# Tuning a nanobody against a BolA/IbaG protein

Target, a BolA/IbaG family iron-sulfur metabolism protein from Buchnera aphidicola: MIIESIKNLLKNSLSLKKVKVKGDNYYIEIIAIDDIFQNKSEVEKQKMIYSKLMDYISNKTIHSVSIKTYSLKEWENNKKLLLKNQ

Starting nanobody: EVQLQASGGGLVQPGGSLRLSCAASGIPVDEYIMSWYRQAPGKQREVVATIMIFGDTVYQDSVEGRFTISRDMAKNTVYLQMNSLKPEDTAVYFCNALGTFRGRRNYWGQGTQVTVSS

Folding the sequences together gives this model.
Amino acid sequence: MIIESIKNLLKNSLSLKKVKVKGDNYYIEIIAIDDIFQNKSEVEKQKMIYSKLMDYISNKTIHSVSIKTYSLKEWENNKKLLLKNQ
Amino acid sequence: EVQLQASGGGLVQPGGSLRLSCAASGIPVDEYIMSWYRQAPGKQREVVATIMIFGDTVYQDSVEGRFTISRDMAKNTVYLQMNSLKPEDTAVYFCNALGTFRGRRNYWGQGTQVTVSS
């Protein structure tokens, strides 16, 4: 319930190509992929996601969140590195 | 309580096909990077095929075009379809789940033997 609400919020407000959200009412984990993250610092990417979740955090619907963001290029490179490091 | 149950290995002639299955319990397969590894006698374990959390796939050059990794979300199972098998594909094949979320661990299944011989 909260998981799907957060997923829909992020997809709708940031138009993200791909997002997965998991966890419970206490701890939420997010992985998001979109080119809006290209050429941005980690701090800036975190703020883009956090800014959309401020109401959930401030009203104590969720306690904490872990966020991982990738541009499409970063995601493709991650796949290639996975195979090369084997 | 996490278990990865690999099966489907066997003895097959060159040019034959096998389908390996990795039935997962305790984890959803689309929340982990799921891979098939193989280890031939006297060699190091190597990654063969990987399916990422969003469903995109990556293959070792030597098996691309012959092997296909897939998953069935209803059965929480990952498959490796192996076609046009060669003697050099002989190995013990292992299923692996690599965590992408905080608190996730790296899990290994028990191996299943694939032998390609005349």

The target's strands present hydrophobic I31 and I33 among charged K18, K20, K22, E29 and K68, while a helical stretch adds W75, K79, L82 and L83. Numbering is sequential along each chain and follows no antibody scheme.

Every structure and binding verdict here is computed, not measured. Each variant is built on and compared with the current lead, initially the starting nanobody, and only an improvement replaces that lead.

## F101Y

F101, in the binder's CDR3, rests against target K22, E29 and I31. Would the F101Y variant bind less well than the current lead?

Result: Yes, it is predicted to bind less well. No reliable pose emerges, but the added hydroxyl may be hard to accommodate near I31.

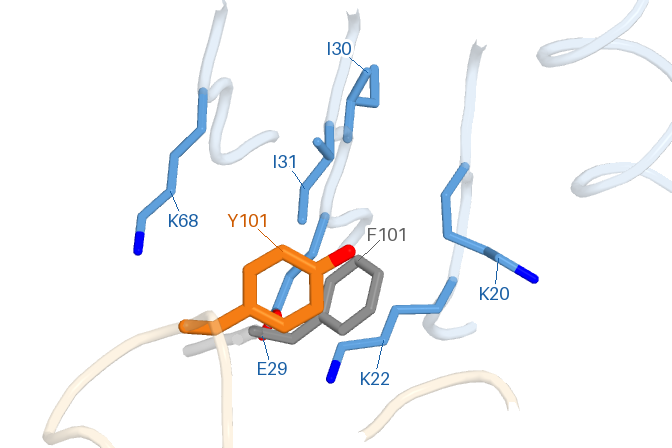
F101Y near target K22, E29 and I31, with the old side chain gray, the new one orange and target residues blue. Only one of the repeated predictions is pictured each time, with dashes for its possible hydrogen bonds; the discussion ignores those that don't recur across predictions.

## F101K

Is binding impaired by F101K, which replaces that ring against target K22, E29 and I31 with a flexible, positive chain?

Result: Yes, predicted binding is impaired. The new contacts are uncertain. Lysine could pair with E29, but probably sacrifices ring packing and may repel K22.

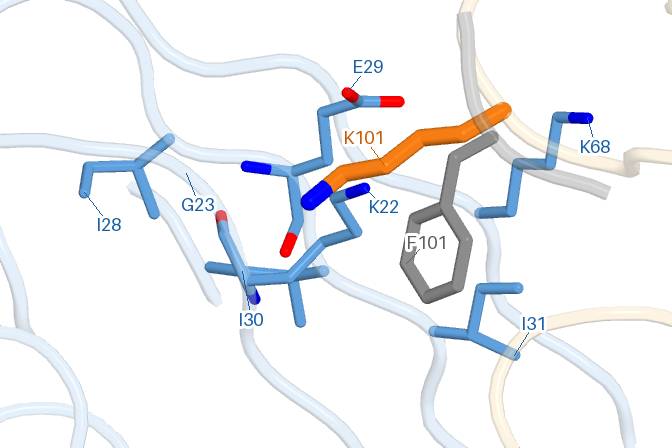
F101K overlaid on the lead's pose, near target K22, E29 and I31.

## D30L

D30 in CDR1 forms a salt bridge with target K20. Does the hydrophobic mutation D30L disrupt association?

Result: Yes, modelled association is disrupted, with no dependable pose. Leucine is similar in size but uncharged, so losing the salt bridge is the likely cost.

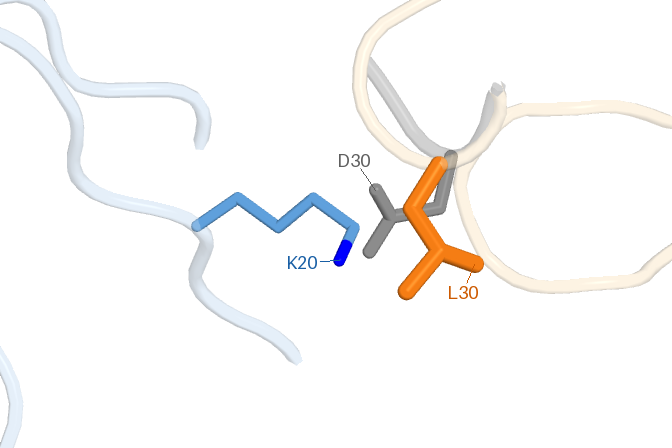
D30L overlaid on the lead's pose, beside target K20.

## F101H/R102G

Binder F101 touches target K22, E29 and I31, while its neighbour R102 hydrogen-bonds to target Y27 and makes a backbone hydrogen bond with E29. Does binding rise after F101H/R102G?

Result: No, predicted binding falls and the pose is unresolved. A more polar ring or a floppier loop could be responsible; the pair does not separate them.

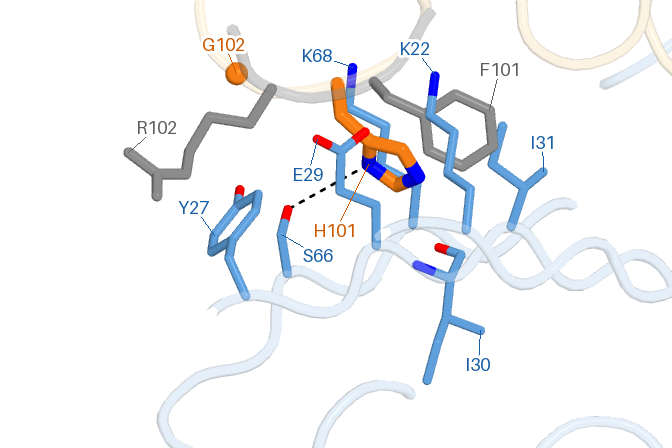
F101H/R102G near target K22, Y27, E29 and I31.

## D30W

D30W puts a bulky aromatic where the binder's aspartate pairs with target K20. Is it an upgrade or a downgrade?

Result: A predicted downgrade, without a trustworthy pose. As with leucine, hydrophobic surface seems a poor substitute for the charge.

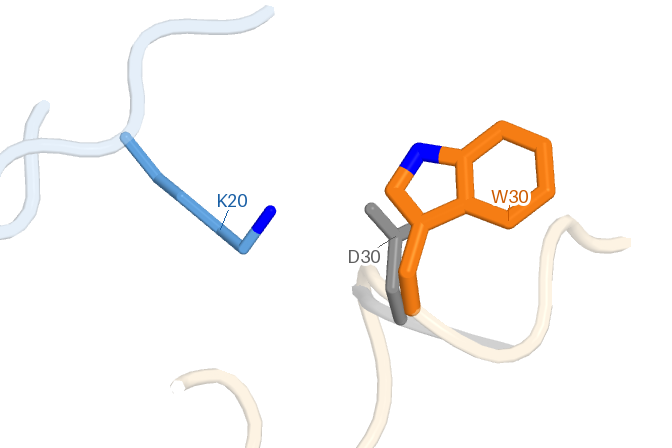
D30W overlaid on the lead's pose, beside target K20.

## E31R

E31 in CDR1 makes a salt bridge with target K22. Will the target be bound less tightly after E31R?

Result: Yes, less tightly, according to the prediction. The geometry is uncertain, but reversing the charge plausibly turns attraction into repulsion.

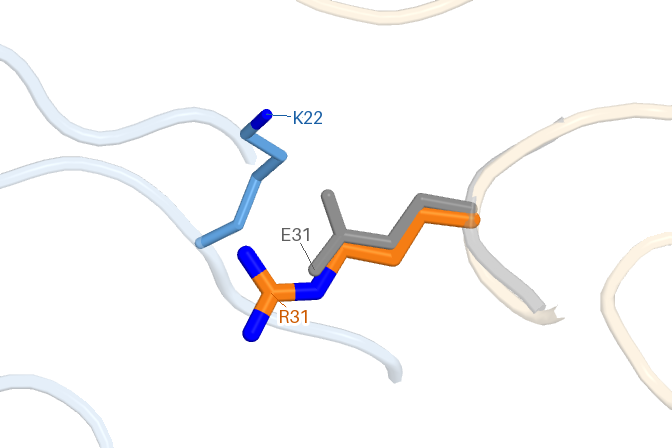
E31R overlaid on the lead's pose, beside target K22.

## F54L

F54 in CDR2 nestles among target K18, V19, K20, I31, I33 and W75. Would the F54L variant bind less well?

Result: Yes, weaker binding is expected, and no clear pose is found. Leucine may be too small to span this patch between strands and helix.

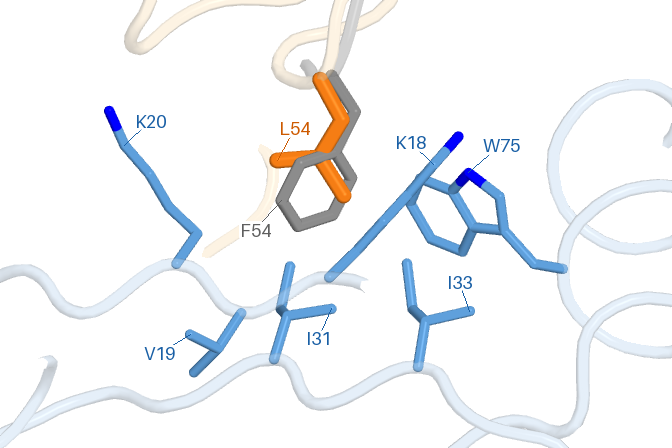
F54L among target K18, K20, I31, I33 and W75.

## Y59G/F101V

Y59 in CDR2 only grazes target L83, while binder F101 meets target K22, E29 and I31. Is binding impaired by Y59G/F101V, which removes both rings?

Result: Yes, computed binding is impaired, with the contacts left undefined. Valine may lack reach, or glycine may loosen the nanobody's backbone.

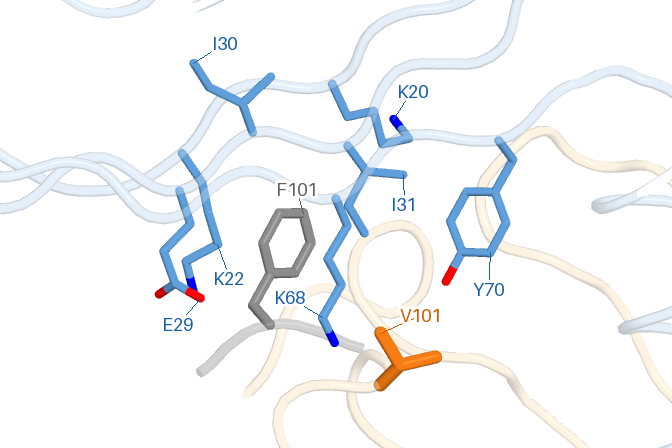
F101V overlaid on the lead's pose, near target K22, E29 and I31.

## R102Q

Binder R102 lies against target Y27 and hydrogen-bonds with Y27 and E29. Does the neutralizing mutation R102Q disrupt association?

Result: No, predicted association is about the same, so the current lead stays. Glutamine keeps both hydrogen bonds, although packing against Y27 goes, as do binder Y37's contacts with target Q86. The positive charge appears dispensable.

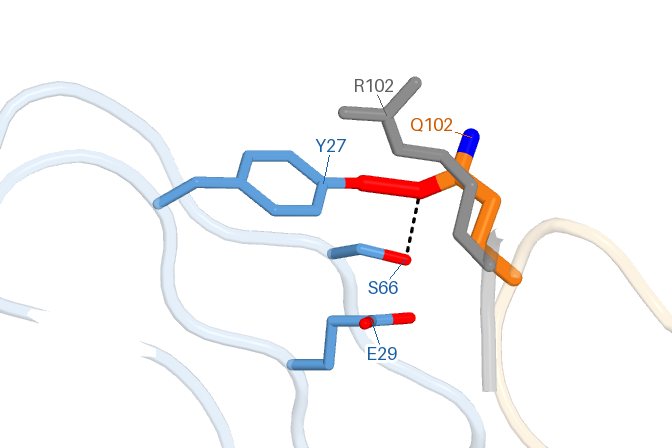
R102Q near target Y27, E29 and S66.

## I33P/R102F

The binder's I33, in CDR1, touches target L82, and its R102 bonds with target Y27 and E29. Does binding rise after I33P/R102F?

Result: Yes, predicted binding rises sharply, and this becomes the current lead. F102 trades the hydrogen bonds for packing against target E29, I31, S66, I67 and K68. Binder F101 shifts from target K22 and E29 to Y70 and W75. P33 only brushes L82, which binder L98 now reaches. Broader hydrophobic packing probably helps, though neither mutation can take sole credit.

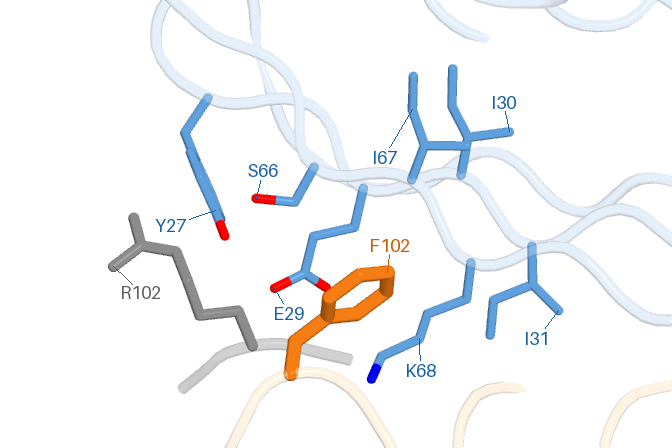
R102F near target Y27, E29, I31, S66 and K68.

## F102E

Binder F102 now covers target E29, I31, S66, I67 and K68. Is the acidic F102E variant an upgrade or a downgrade?

Result: A large predicted downgrade, with no credible pose. Any attraction to K68 is probably outweighed by lost packing and repulsion from E29.

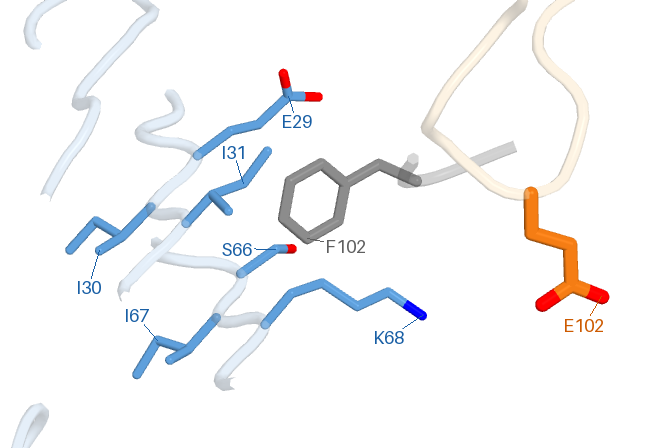
F102E overlaid on the lead's pose, near target E29, I31 and K68.

## F101I

Binder F101 sits against target I31, Y70 and W75. Will the target be bound less tightly after F101I?

Result: Yes, modelled binding is looser. Isoleucine merely skims target K68, Y70 and N78, and binder F102 loses target E29 and S66. A branched chain apparently cannot replace a flat ring among these aromatics.

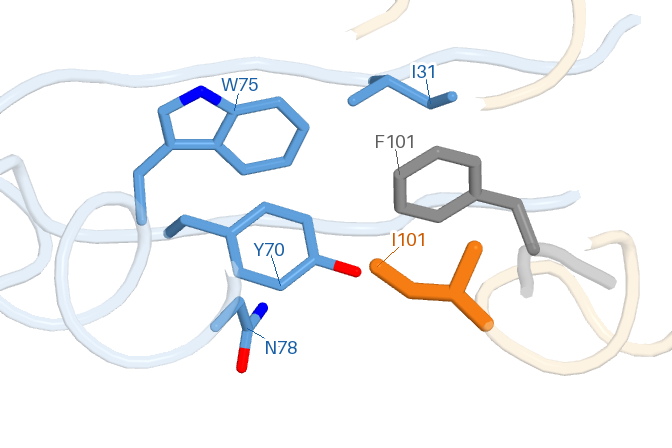
F101I near target I31, Y70, W75 and N78.

## M52L

M52 in CDR2 lies along the target helix at W75, K79 and L82. Would the M52L variant bind less well?

Result: Yes, it is predicted to bind far less well. There is no reliable pose to explain why, but methionine's flexible, unbranched chain may fit where leucine's fork cannot.

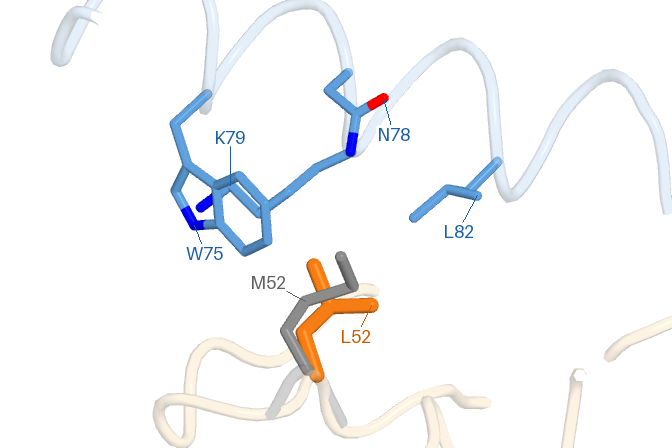
M52L near target W75, K79 and L82.

## F102L

The ring of binder F102 spans target E29, I31, S66, I67 and K68. Is binding impaired by F102L, which keeps the position hydrophobic?

Result: Yes, predicted binding is impaired. Leucine retains only I31, while binder F101 loses I31 and picks up target N78. The smaller side chain seems unable to cover the same stretch of sheet.

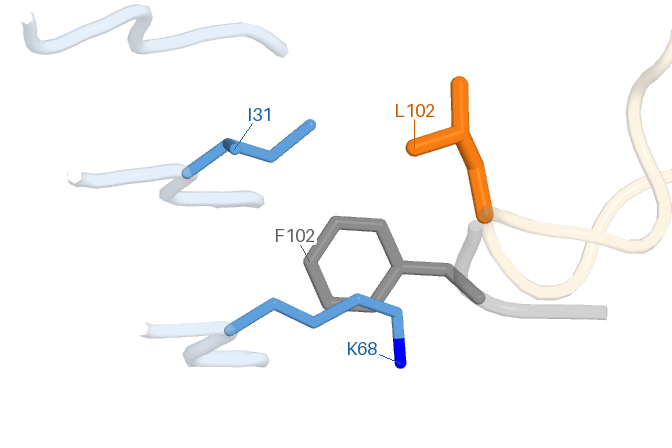
F102L near target I31 and K68, with the lead overlaid on the variant's pose.

## F54W/D56F

Binder F54 contacts target K18, V19, K20, I33 and W75. Binder D56 hydrogen-bonds to W75 and pairs with target K79, though it lies near the target's acidic E76. Does F54W/D56F disrupt association?

Result: Yes, predicted association is severely disrupted, and the pose is unsettled. Tryptophan may crowd its site, and phenylalanine cannot make aspartate's polar bonds; either or both could matter.

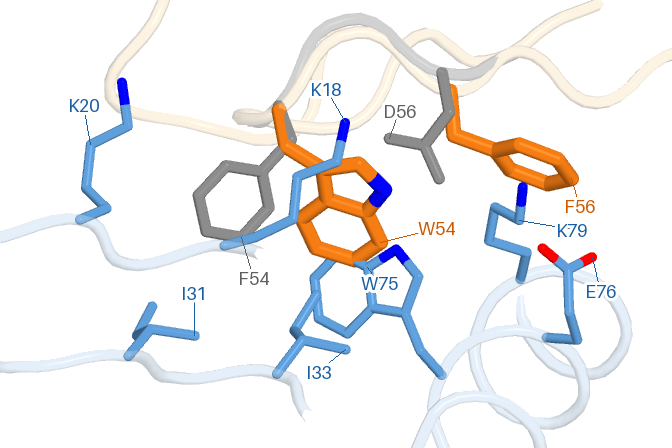
F54W/D56F overlaid on the lead's pose, near target K18, K20, W75, E76 and K79.

## F102V

F102V places a short, branched side chain where the binder's ring meets target E29, I31, S66, I67 and K68. Does binding rise?

Result: No, computed binding falls. Valine only grazes target Y27. New backbone hydrogen bonds form with target K22 and K68, but binder E31 loses its salt bridge, and binder I53 and L98 leave target W75 and L82, respectively. Valine probably lacks the reach to hold the interface in place.

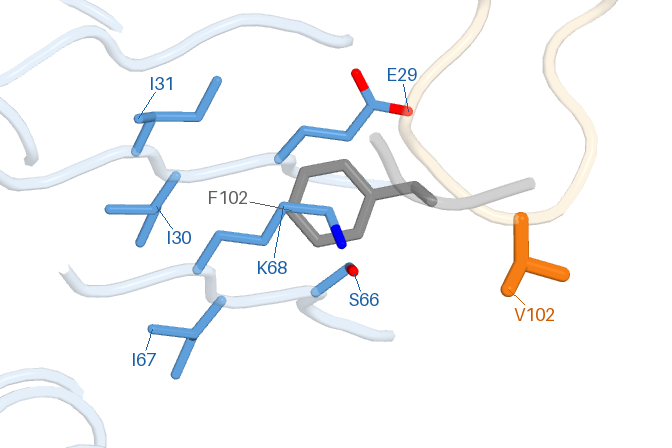
F102V near target E29, I31, S66 and K68.

## R104D

R104 in CDR3 forms a salt bridge with target E29 and also presses against the target's positive K22. Is R104D an upgrade or a downgrade?

Result: A predicted upgrade, which becomes the current lead. D104 makes no lasting target contact, but binder T100 and F101 gain backbone hydrogen bonds to target K68, and binder F102 exchanges target S66 and K68 for K20. Relieving the repulsion from K22 may let the loop settle more favorably.

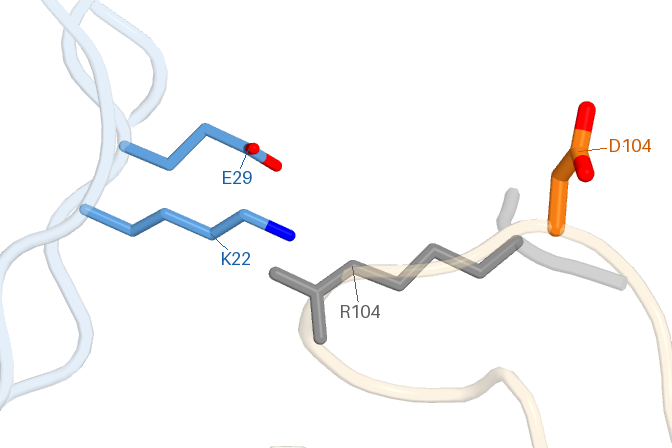
R104D near target K22 and E29.

## I53T/T100S

I53 in CDR2 fits against target K20, I31 and W75, and T100 in CDR3 makes a backbone hydrogen bond with target K68. Will the target be bound less tightly after I53T/T100S?

Result: Yes, far less tightly in the prediction. T53 just brushes I31 and W75, and S100 keeps no steady contact. Binder F101 loses target I31, Y70 and its bond to K68. A polar group at a hydrophobic site, a looser CDR3, or both may be responsible.

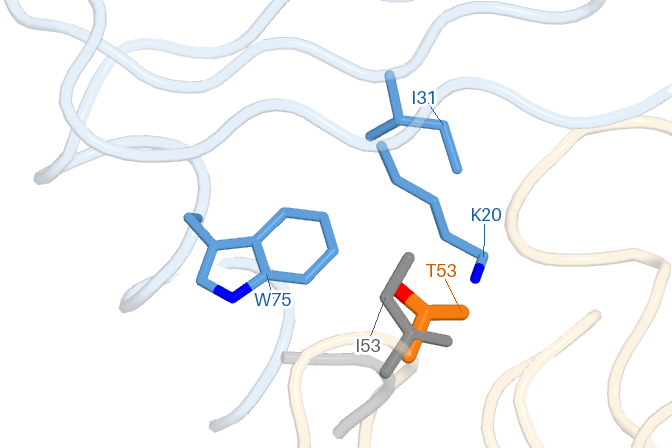
I53T near target K20, I31 and W75.

## T50I

T50 in CDR2 makes only glancing contact with target L82. Would the T50I variant bind less well than the current lead?

Result: No, it is predicted to bind better and takes over as the lead. Isoleucine rests against target L82 and L83. Swapping a hydroxyl for a longer hydrocarbon branch likely suits this pair of helix leucines.

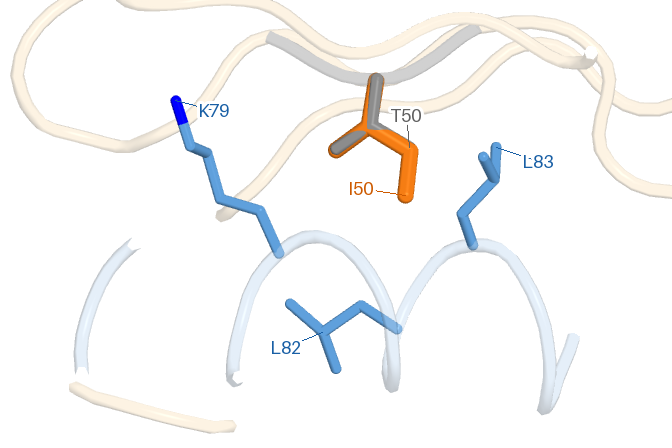
T50I near target K79, L82 and L83.

## What this target wants from a binder

The best design overall carries I33P/T50I/R102F/R104D and is predicted to bind far better than the starting nanobody, with a confidently modelled interface.

Final nanobody: EVQLQASGGGLVQPGGSLRLSCAASGIPVDEYPMSWYRQAPGKQREVVAIIMIFGDTVYQDSVEGRFTISRDMAKNTVYLQMNSLKPEDTAVYFCNALGTFFGDRNYWGQGTQVTVSS

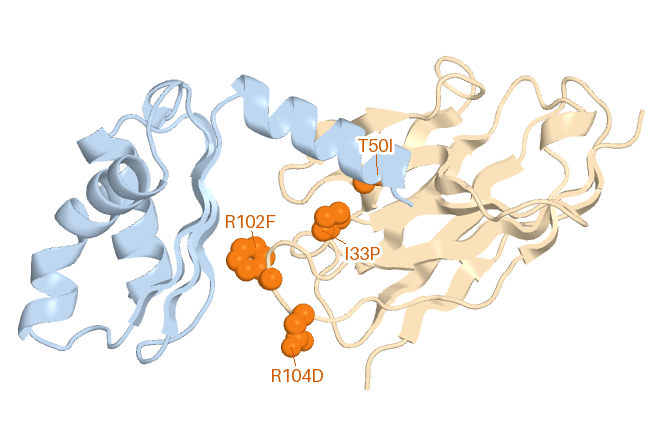
The final complex, with the target pale blue, the binder pale orange and the mutated side chains as orange spheres.

The predictions favor a closely fitted hydrophobic core around target I31 and W75, built from binder M52, I53, F54, F101 and F102. Shape appears to matter as much as hydrophobicity: phenylalanine is preferred at 54, 101 and 102, and methionine over leucine at 52. Isoleucine at 50 extends the packing onto target L82 and L83.

Around that core, they favor acidic binder residues facing target lysines: D30 with K20, E31 with K22 and probably D56 with K79, although D56, like I53, is never mutated alone. At binder position 104, aspartate is preferred to arginine despite the lost salt bridge.

They argue against placing positive charge near target K22, trading binder D30 for hydrophobic bulk, or replacing the core phenylalanines with smaller or more polar side chains, especially an acid at 102.